# Designing a minibinder for LAME_0H05226g1_1

The target is LAME_0H05226g1_1 from Lachancea.

Target sequence: MWKAITSAFNGEQGSPNNGNGQNYDFEQVKSFVDSKDKSKTIIDVREADEYNGGHIPGAFNMPFRSQPLALHQPAGEFEEDFGFQKPDKSQELVLLCASGFRAGKAREEALRANYEAVSVYPGSMNDWIAKGGPTV

Starting binder: QLTPEERRRRLLPSGMSLEELEQRAEEILREREAEPGGDSPAARRAAAAVRESIERYRRLMAQ

This is the structural model for those sequences.
Amino acid sequence: MWKAITSAFNGEQGSPNNGNGQNYDFEQVKSFVDSKDKSKTIIDVREADEYNGGHIPGAFNMPFRSQPLALHQPAGEFEEDFGFQKPDKSQELVLLCASGFRAGKAREEALRANYEAVSVYPGSMNDWIAKGGPTV
Amino acid sequence: QLTPEERRRRLLPSGMSLEELEQRAEEILREREAEPGGDSPAARRAAAAVRESIERYRRLMAQ
Repeated sequence: MWKAITSAFNGEQGSPNNGNGQNYDFEQVKSFVDSKDKSKTIIDVREADEYNGGHIPGAFNMPFRSQPLALHQPAGEFEEDFGFQKPDKSQELVLLCASGFRAGKAREEALRANYEAVSVYPGSMNDWIAKGGPTV
Repeated sequence: QLTPEERRRRLLPSGMSLEELEQRAEEILREREAEPGGDSPAARRAAAAVRESIERYRRLMAQ
């Protein structure tokens, strides 16, 4: 029991998926936002009405409930559907939602689509709002 | 009619065939149906959106 809990925590960052992903906290995501760090693509996987109601500056929207397989589609169709360029498979994705649950599921699909670096902001919008992060 | 190489290029960027993607979509939907609220109007709308995207893919891959 004790080892299983510890392994589950550590296993998420070193998982057998071979993904180079990590969990980011509020300060790290805030730093990416403030510096406009182009090495990170911040993706909000909430549905469009949630995203339009307020989101992290610079985050793109890729709704997970309605389009869980979005990253499998060709780049032209992706851009037509979501309004941003489909990230290259080597680009680090930073996924978030409201509470982190959908973002974890979306990470699994991004890894199936052969994205090499898929990170999550587990605190997501709940944490962002609670810590006073700006929204647009 | 597409050549074997042209058909290979029509695979999804992940290397999945359309059939494999459709199977994955149905696995996702089956898991959601087993969750609380899996038969709600919102859940049914999301499922329809997933199936519609797969049908759009089928049409695009046939061109």

All structures and binding effects here are computed rather than measured, and may be mistaken.

## 1. R24Q/I28M

Both mutations lie in the binder's helix 2. R24 forms a salt bridge with the target's E109 and rests against its R112, while I28 packs on the target's P68 and L69.

The modelled interaction gets much weaker, so the starting design stays. Q24 hydrogen-bonds to E109 and R112, and M28 trades L69 for E109. Neutral hydrogen bonds may be a poor substitute for the charge pair, though either mutation could be responsible.

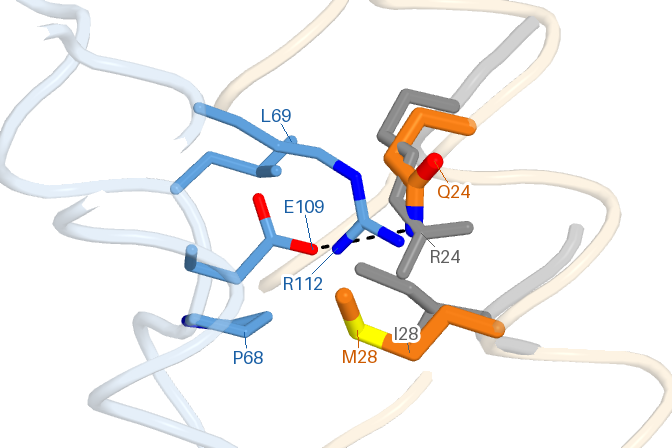
R24Q/I28M near the target's P68, L69, E109 and R112, with old side chains gray, new ones orange and target residues blue. Dashes in these pictures mark polar contacts in a single prediction; the text goes by what most predictions agree on, which may be fewer bonds.

## 2. L12F/E35W

These binder loop residues make little contact: L12 grazes the target's H72, and E35 its R65.

The candidate is predicted to be advantageous and becomes the best design so far. W35 packs on the target's F64, F101 and K105, while F12 remains peripheral and the binder's R32 leaves the like-charged R65. Covering two aromatic rings and a lysine's aliphatic stem with tryptophan plausibly helps, although the mutations are not tested separately.

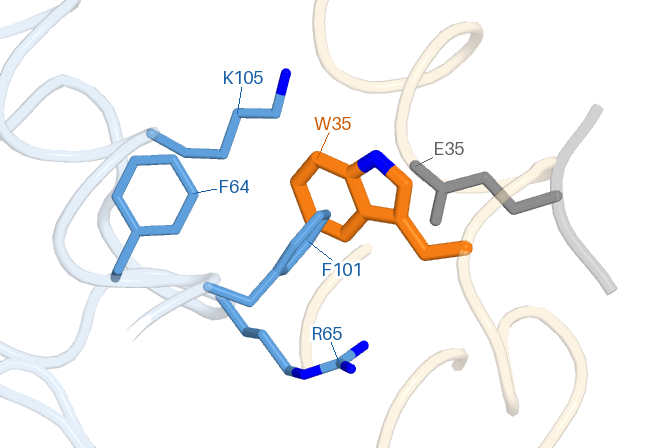
E35W with the target's F64, R65, F101 and K105.

## 3. P13E/M16F/L60I

In a binder loop, P13 packs on the target's Q73 and P74, and M16 on its H72. L60, in helix 3, lies against the target's E77.

This combination is expected to reduce affinity and is dropped. E13 gains a salt bridge to the target's K86 and F16 still meets H72, but I60 only brushes E77. Lost packing and proline rigidity may outweigh the new charge pair.

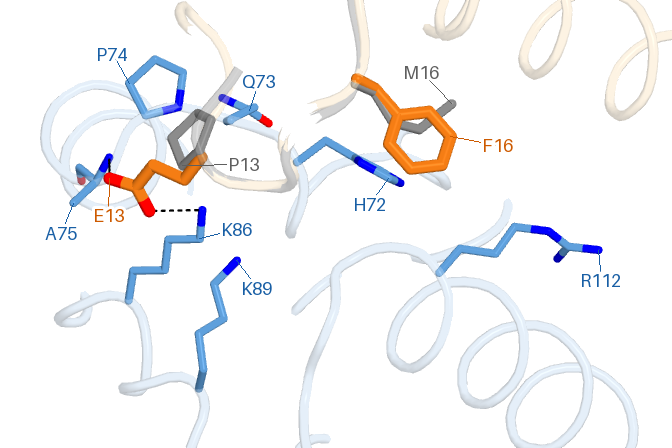
P13E/M16F near the target's H72, Q73, P74, K86 and K89.

## 4. A46I/Y57H

On the binder's helix 3, A46 sits against the target's R65 and S66, and Y57 against its L69 and Q73.

The mutations are predicted to be severely damaging and are not kept. No reliable binding arrangement emerges, so contacts cannot explain the result. Possibly the β-branched isoleucine fits badly, or the smaller, more polar histidine covers L69 poorly.

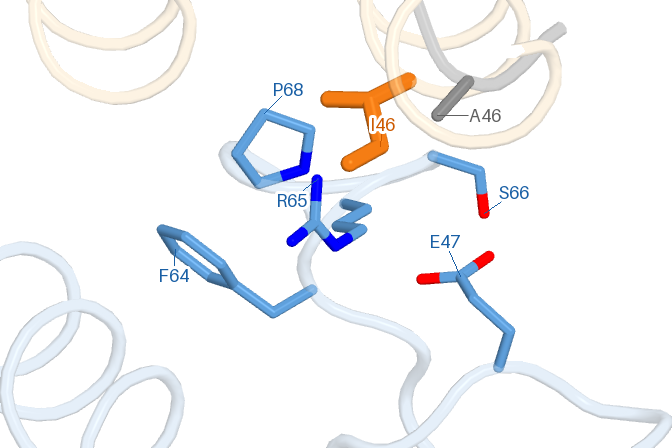
A46I, laid onto the earlier design's pose, near the target's E47, R65 and S66.

## 5. I28K/W35I

The binder's I28 covers the target's P68 and L69, and W35 covers its F64, F101 and K105.

The candidate is expected to be a far weaker binder and is set aside. Its placement on the target is uncertain. Both mutations plausibly undermine hydrophobic packing, one by bringing a charge to a nonpolar patch and the other by removing a broad ring.

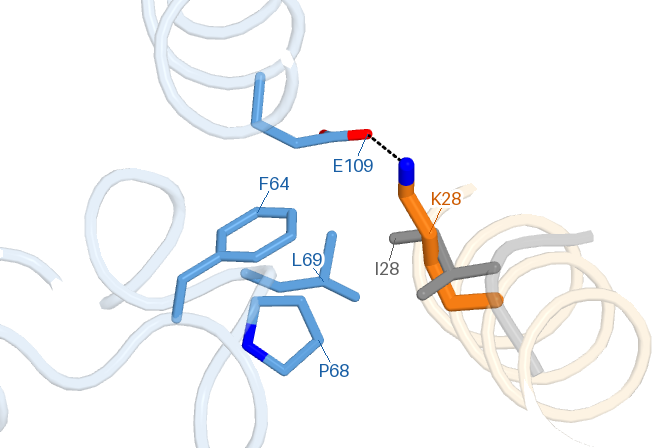
I28K with the target's F64, P68, L69 and E109.

## 6. R24Q/V50I/Y57V

The binder's R24 pairs with the target's E109. In helix 3, V50 touches the target's P68, and Y57 its L69 and Q73.

These changes are predicted to destabilize the complex greatly, and none is retained. There is no trustworthy pose to inspect. Losing both a charge and an aromatic ring could account for this, and the effect of V50I cannot be separated out.

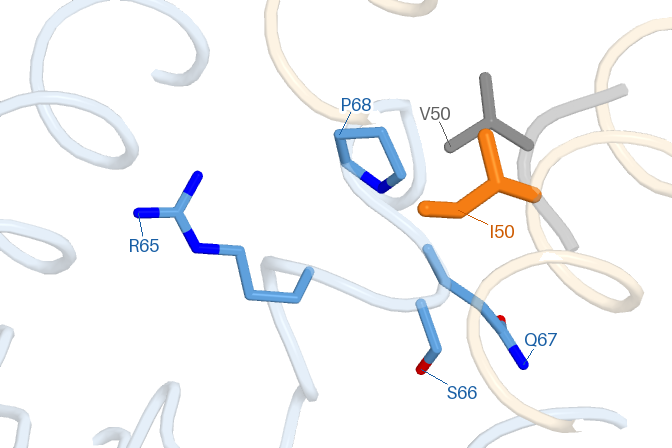
V50I near the target's S66, Q67 and P68.

## 7. P13L/A46M

The binder's P13 packs on the target's Q73 and P74 and hydrogen-bonds through its backbone to K89. A46 adjoins the target's R65 and S66.

A large drop in affinity is expected, so the best design so far stands. M46 reaches the target's E47, but L13 makes only glancing contacts, and the binder's Y57 leaves L69. Proline may be needed to hold the loop against the target.

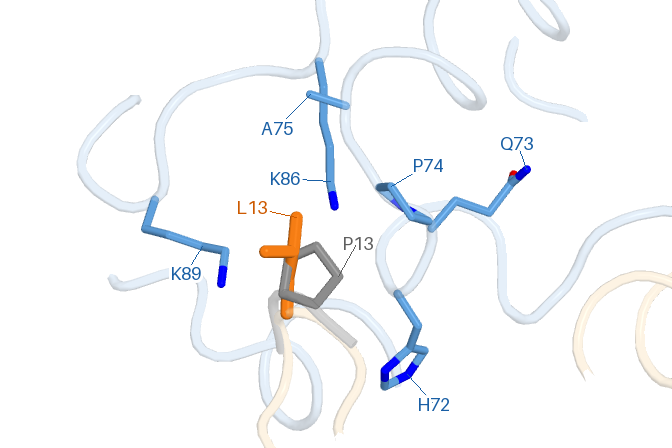
P13L near the target's Q73, P74 and K89.

## 8. L21F/R56Y/Y57H

The binder's L21, in helix 2, touches the target's L69 and H72. In helix 3, R56 forms salt bridges with the target's E77 and D81, and Y57 packs on its L69 and Q73.

The modelled interaction weakens sharply, and the candidate is discarded. F21 loses H72, Y56 hardly reaches E77, and H57 swaps its packing for a hydrogen bond to E77. Leaving the acidic pair without a positive partner is one likely cost.

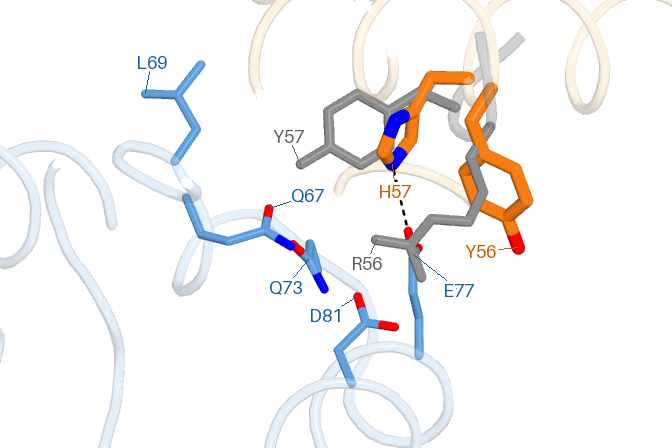
R56Y/Y57H with the target's L69, Q73, E77 and D81.

## 9. A46W/R56G

The binder's A46 lies against the target's R65 and S66, while R56 pairs with its E77 and D81.

The pair is predicted to be highly damaging and goes no further. The binder has no dependable placement. Glycine removes the positive charge and tends to loosen helices, which offers an explanation whether or not tryptophan fits.

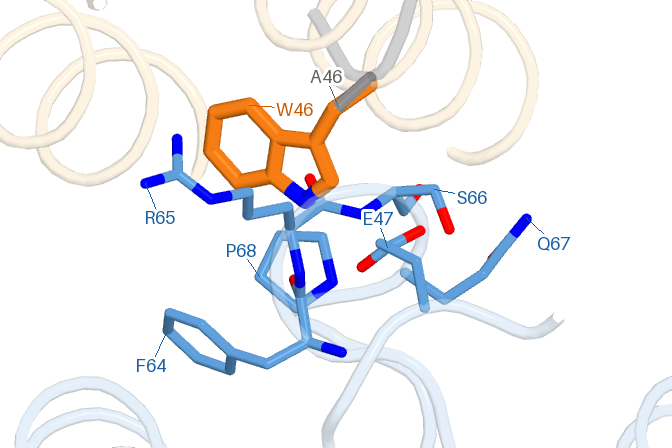
A46W, laid onto the earlier design's pose, near the target's E47, R65 and S66.

## 10. A46Y/V50L

Two helix 3 residues of the binder grow: A46, beside the target's R65 and S66, and V50, on its P68.

The mutations are predicted to be tolerated, with about the same result, so the best design so far is unchanged. Y46 adds the target's E47 and L50 adds its L69, while the binder's S53 loses a hydrogen bond to the target's Q67. Position 46 apparently has room for a ring, but extra contact need not bring a gain.

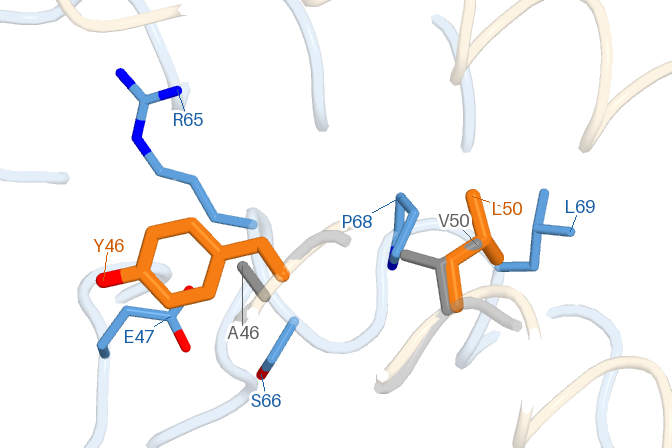
A46Y/V50L with the target's E47, R65, S66, P68 and L69.

## 11. S14W/W35Y

The binder's loop residue S14 hydrogen-bonds to the target's H72, touches A113 and bonds through its backbone to N114. W35 spans the target's F64, F101 and K105.

The candidate is expected to be a much weaker binder and is rejected. W14 packs on the target's H72, Q73 and P74 without the serine's hydrogen bonds, and the binder's P13 loses its contacts. Y35 retains only F101. Tryptophan probably displaces the loop, while tyrosine covers too little of the aromatic patch.

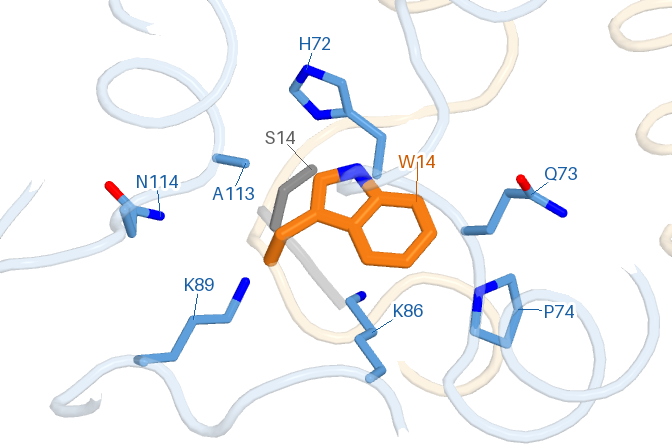
S14W near the target's H72, Q73, P74, A113 and N114.

## 12. F12S/R24H

The binder's F12 skims the target's H72 and P74, and R24 makes its salt bridge with E109.

Strong destabilization of the complex is predicted, so neither mutation stays. H24 hydrogen-bonds to the target's E109 and R112, S12 only grazes H72, and the binder's M16 loses H72. As with glutamine, a largely neutral side chain seems unable to replace R24, although losing the ring at 12 may contribute.

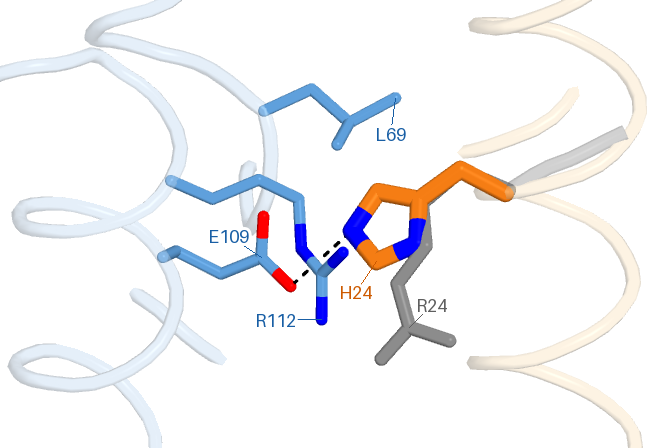
R24H with the target's L69, E109 and R112, the old binder laid onto the new pose.

## 13. A46Q/R56K/Y57F

All three are in the binder's helix 3. A46 touches the target's R65 and S66, R56 pairs with E77 and D81, and Y57 rests on L69 and Q73.

The modelled interaction gets stronger, making this the best design so far. Q46 and F57 keep the same partners, K56 bridges to D81 alone, and the binder's F12 settles onto the target's P74. The charge and ring both survive, and phenylalanine may suit the nonpolar L69, but the contacts do not single out a cause.

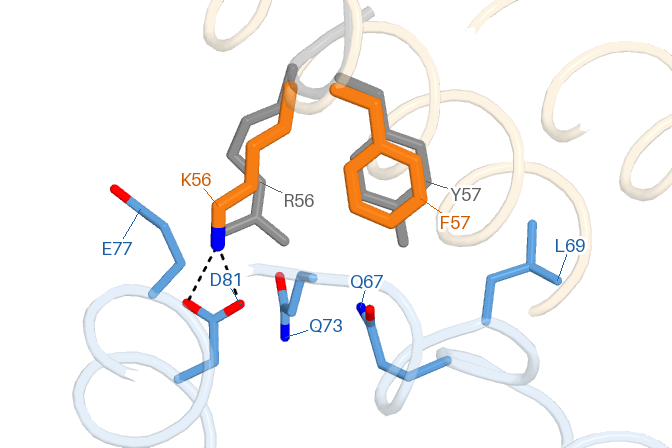
R56K/Y57F with the target's L69, Q73, E77 and D81.

## 14. F12L/I54V

The binder's F12 now packs on the target's H72 and P74. I54, in helix 3, is only just within reach of the target's L69.

Shrinking both is expected to reduce affinity, and the change is not adopted. L12 loses P74 and scarcely meets H72, while V54 remains marginal. This suggests the ring at 12 is useful, though V54 could also affect the binder's own packing.

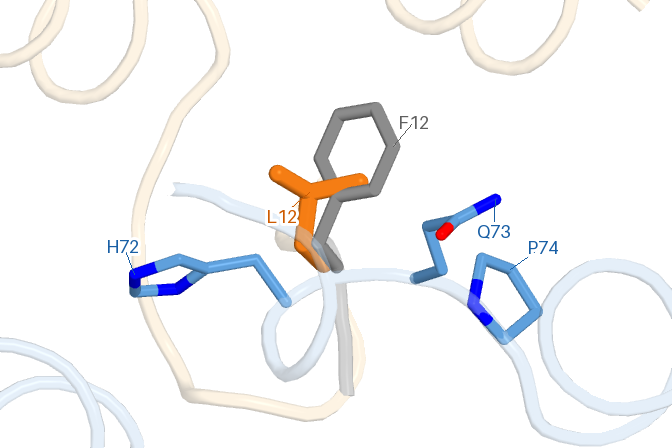
F12L with the target's H72, Q73 and P74.

## 15. R24L/A25S/P36G

In the binder's helix 2, R24 pairs with the target's E109, and A25 lightly touches L69. The loop residue P36 packs on the target's F101 and hydrogen-bonds through its backbone to R65.

These mutations are predicted to be very damaging and are abandoned. Without a credible pose, the reasons are tentative: leucine cannot pair with E109, and glycine may loosen the loop carrying the binder's W35.

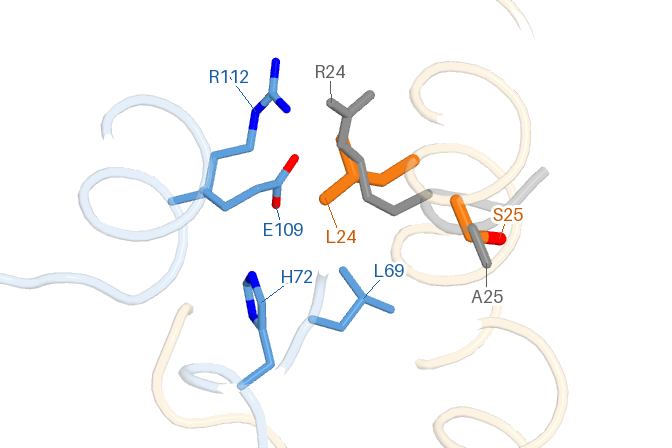
R24L/A25S near the target's L69, H72, E109 and R112.

## 16. R24N/F57Q

The binder's R24 is the partner of the target's E109, and F57 covers the target's L69 and Q73.

Far weaker binding is expected, and the best design so far remains. The complex cannot be modelled with confidence. Neutral amides supply neither a charge nor an aromatic face, so both sites may suffer.

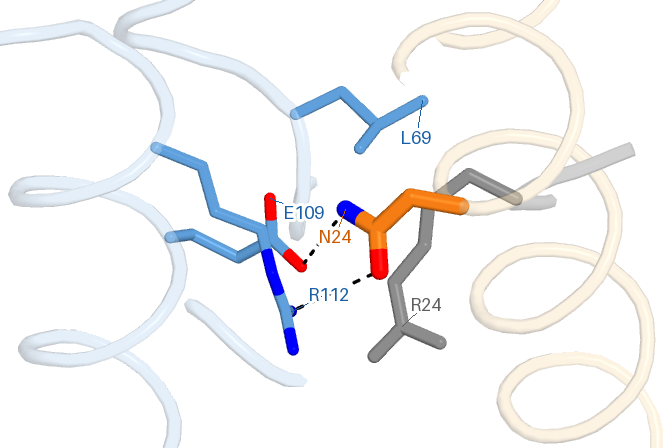
R24N with the target's L69, E109 and R112.

## 17. L21M/R24I/P36I

The binder's L21 contacts the target's H72, R24 its E109 and R112, and P36 its R65 and F101.

The candidate is predicted to destabilize the complex severely and is not carried forward. No convincing pose is found. Losing R24 is again a plausible cause, but the other mutations, including removal of the loop proline, may share the blame.

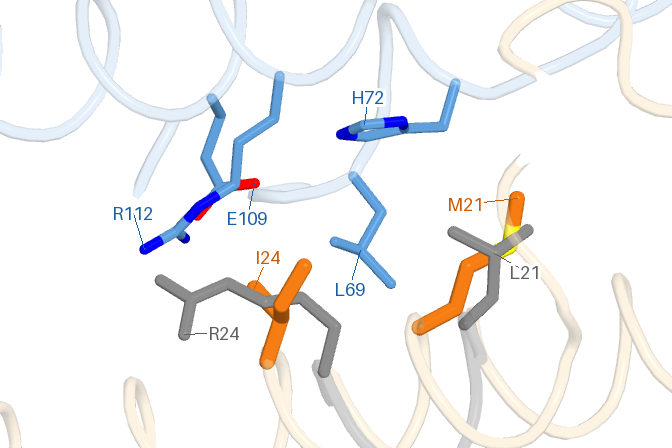
L21M/R24I near the target's L69, H72, E109 and R112.

## 18. L21N/Q46M/F57Y

The binder's L21 packs on the target's H72, Q46 on R65 and S66, and F57 on L69 and Q73.

The modelled interaction becomes far weaker, so these mutations are left out. The binder's position is unresolved. Tyrosine at 57 works in earlier designs, which points toward the polar N21 or toward M46, also present in the much weaker candidate 7.

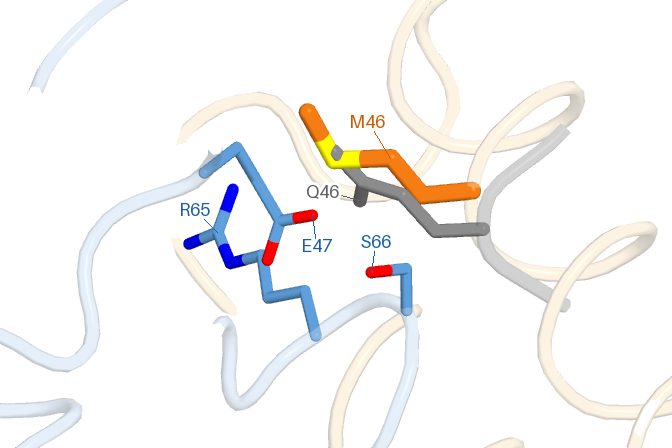
Q46M with the target's E47, R65 and S66.

## What the target wants

The best design overall is candidate 13, carrying L12F/E35W/A46Q/R56K/Y57F. It has a confidently modelled interface and is expected to be a much stronger binder than the starting design.

Final sequence: QLTPEERRRRLFPSGMSLEELEQRAEEILREREAWPGGDSPAARRQAAAVRESIEKFRRLMAQ

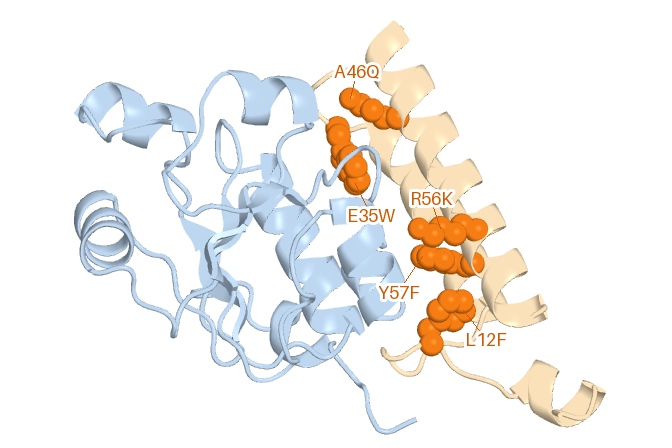
The final complex, with the target pale blue, the binder pale orange and side chains that differ from the start as orange spheres.

Every candidate combines mutations, so preferences at single positions are inferences. The predictions favor nonpolar coverage of two target patches: binder W35 and P36 at the patch formed by F64, F101 and K105, and binder I28, V50 and an aromatic residue at 57 over P68 and L69.

They also favor arginine at binder position 24, facing the target's E109, and lysine or arginine at 56, facing its D81. Around the target's H72 to P74, they favor the binder's ring at 12, proline at 13, small hydrogen-bonding serine at 14 and leucine at 21. Binder position 46 accepts alanine, glutamine or tyrosine in the combinations tried, with no simple size rule.

The predictions argue against neutralizing 24 or 56, shrinking 35, putting a charge at 28 or a smaller polar residue at 57, crowding 14, and replacing the interface prolines. Added contacts are a poor guide when they come at the expense of these features.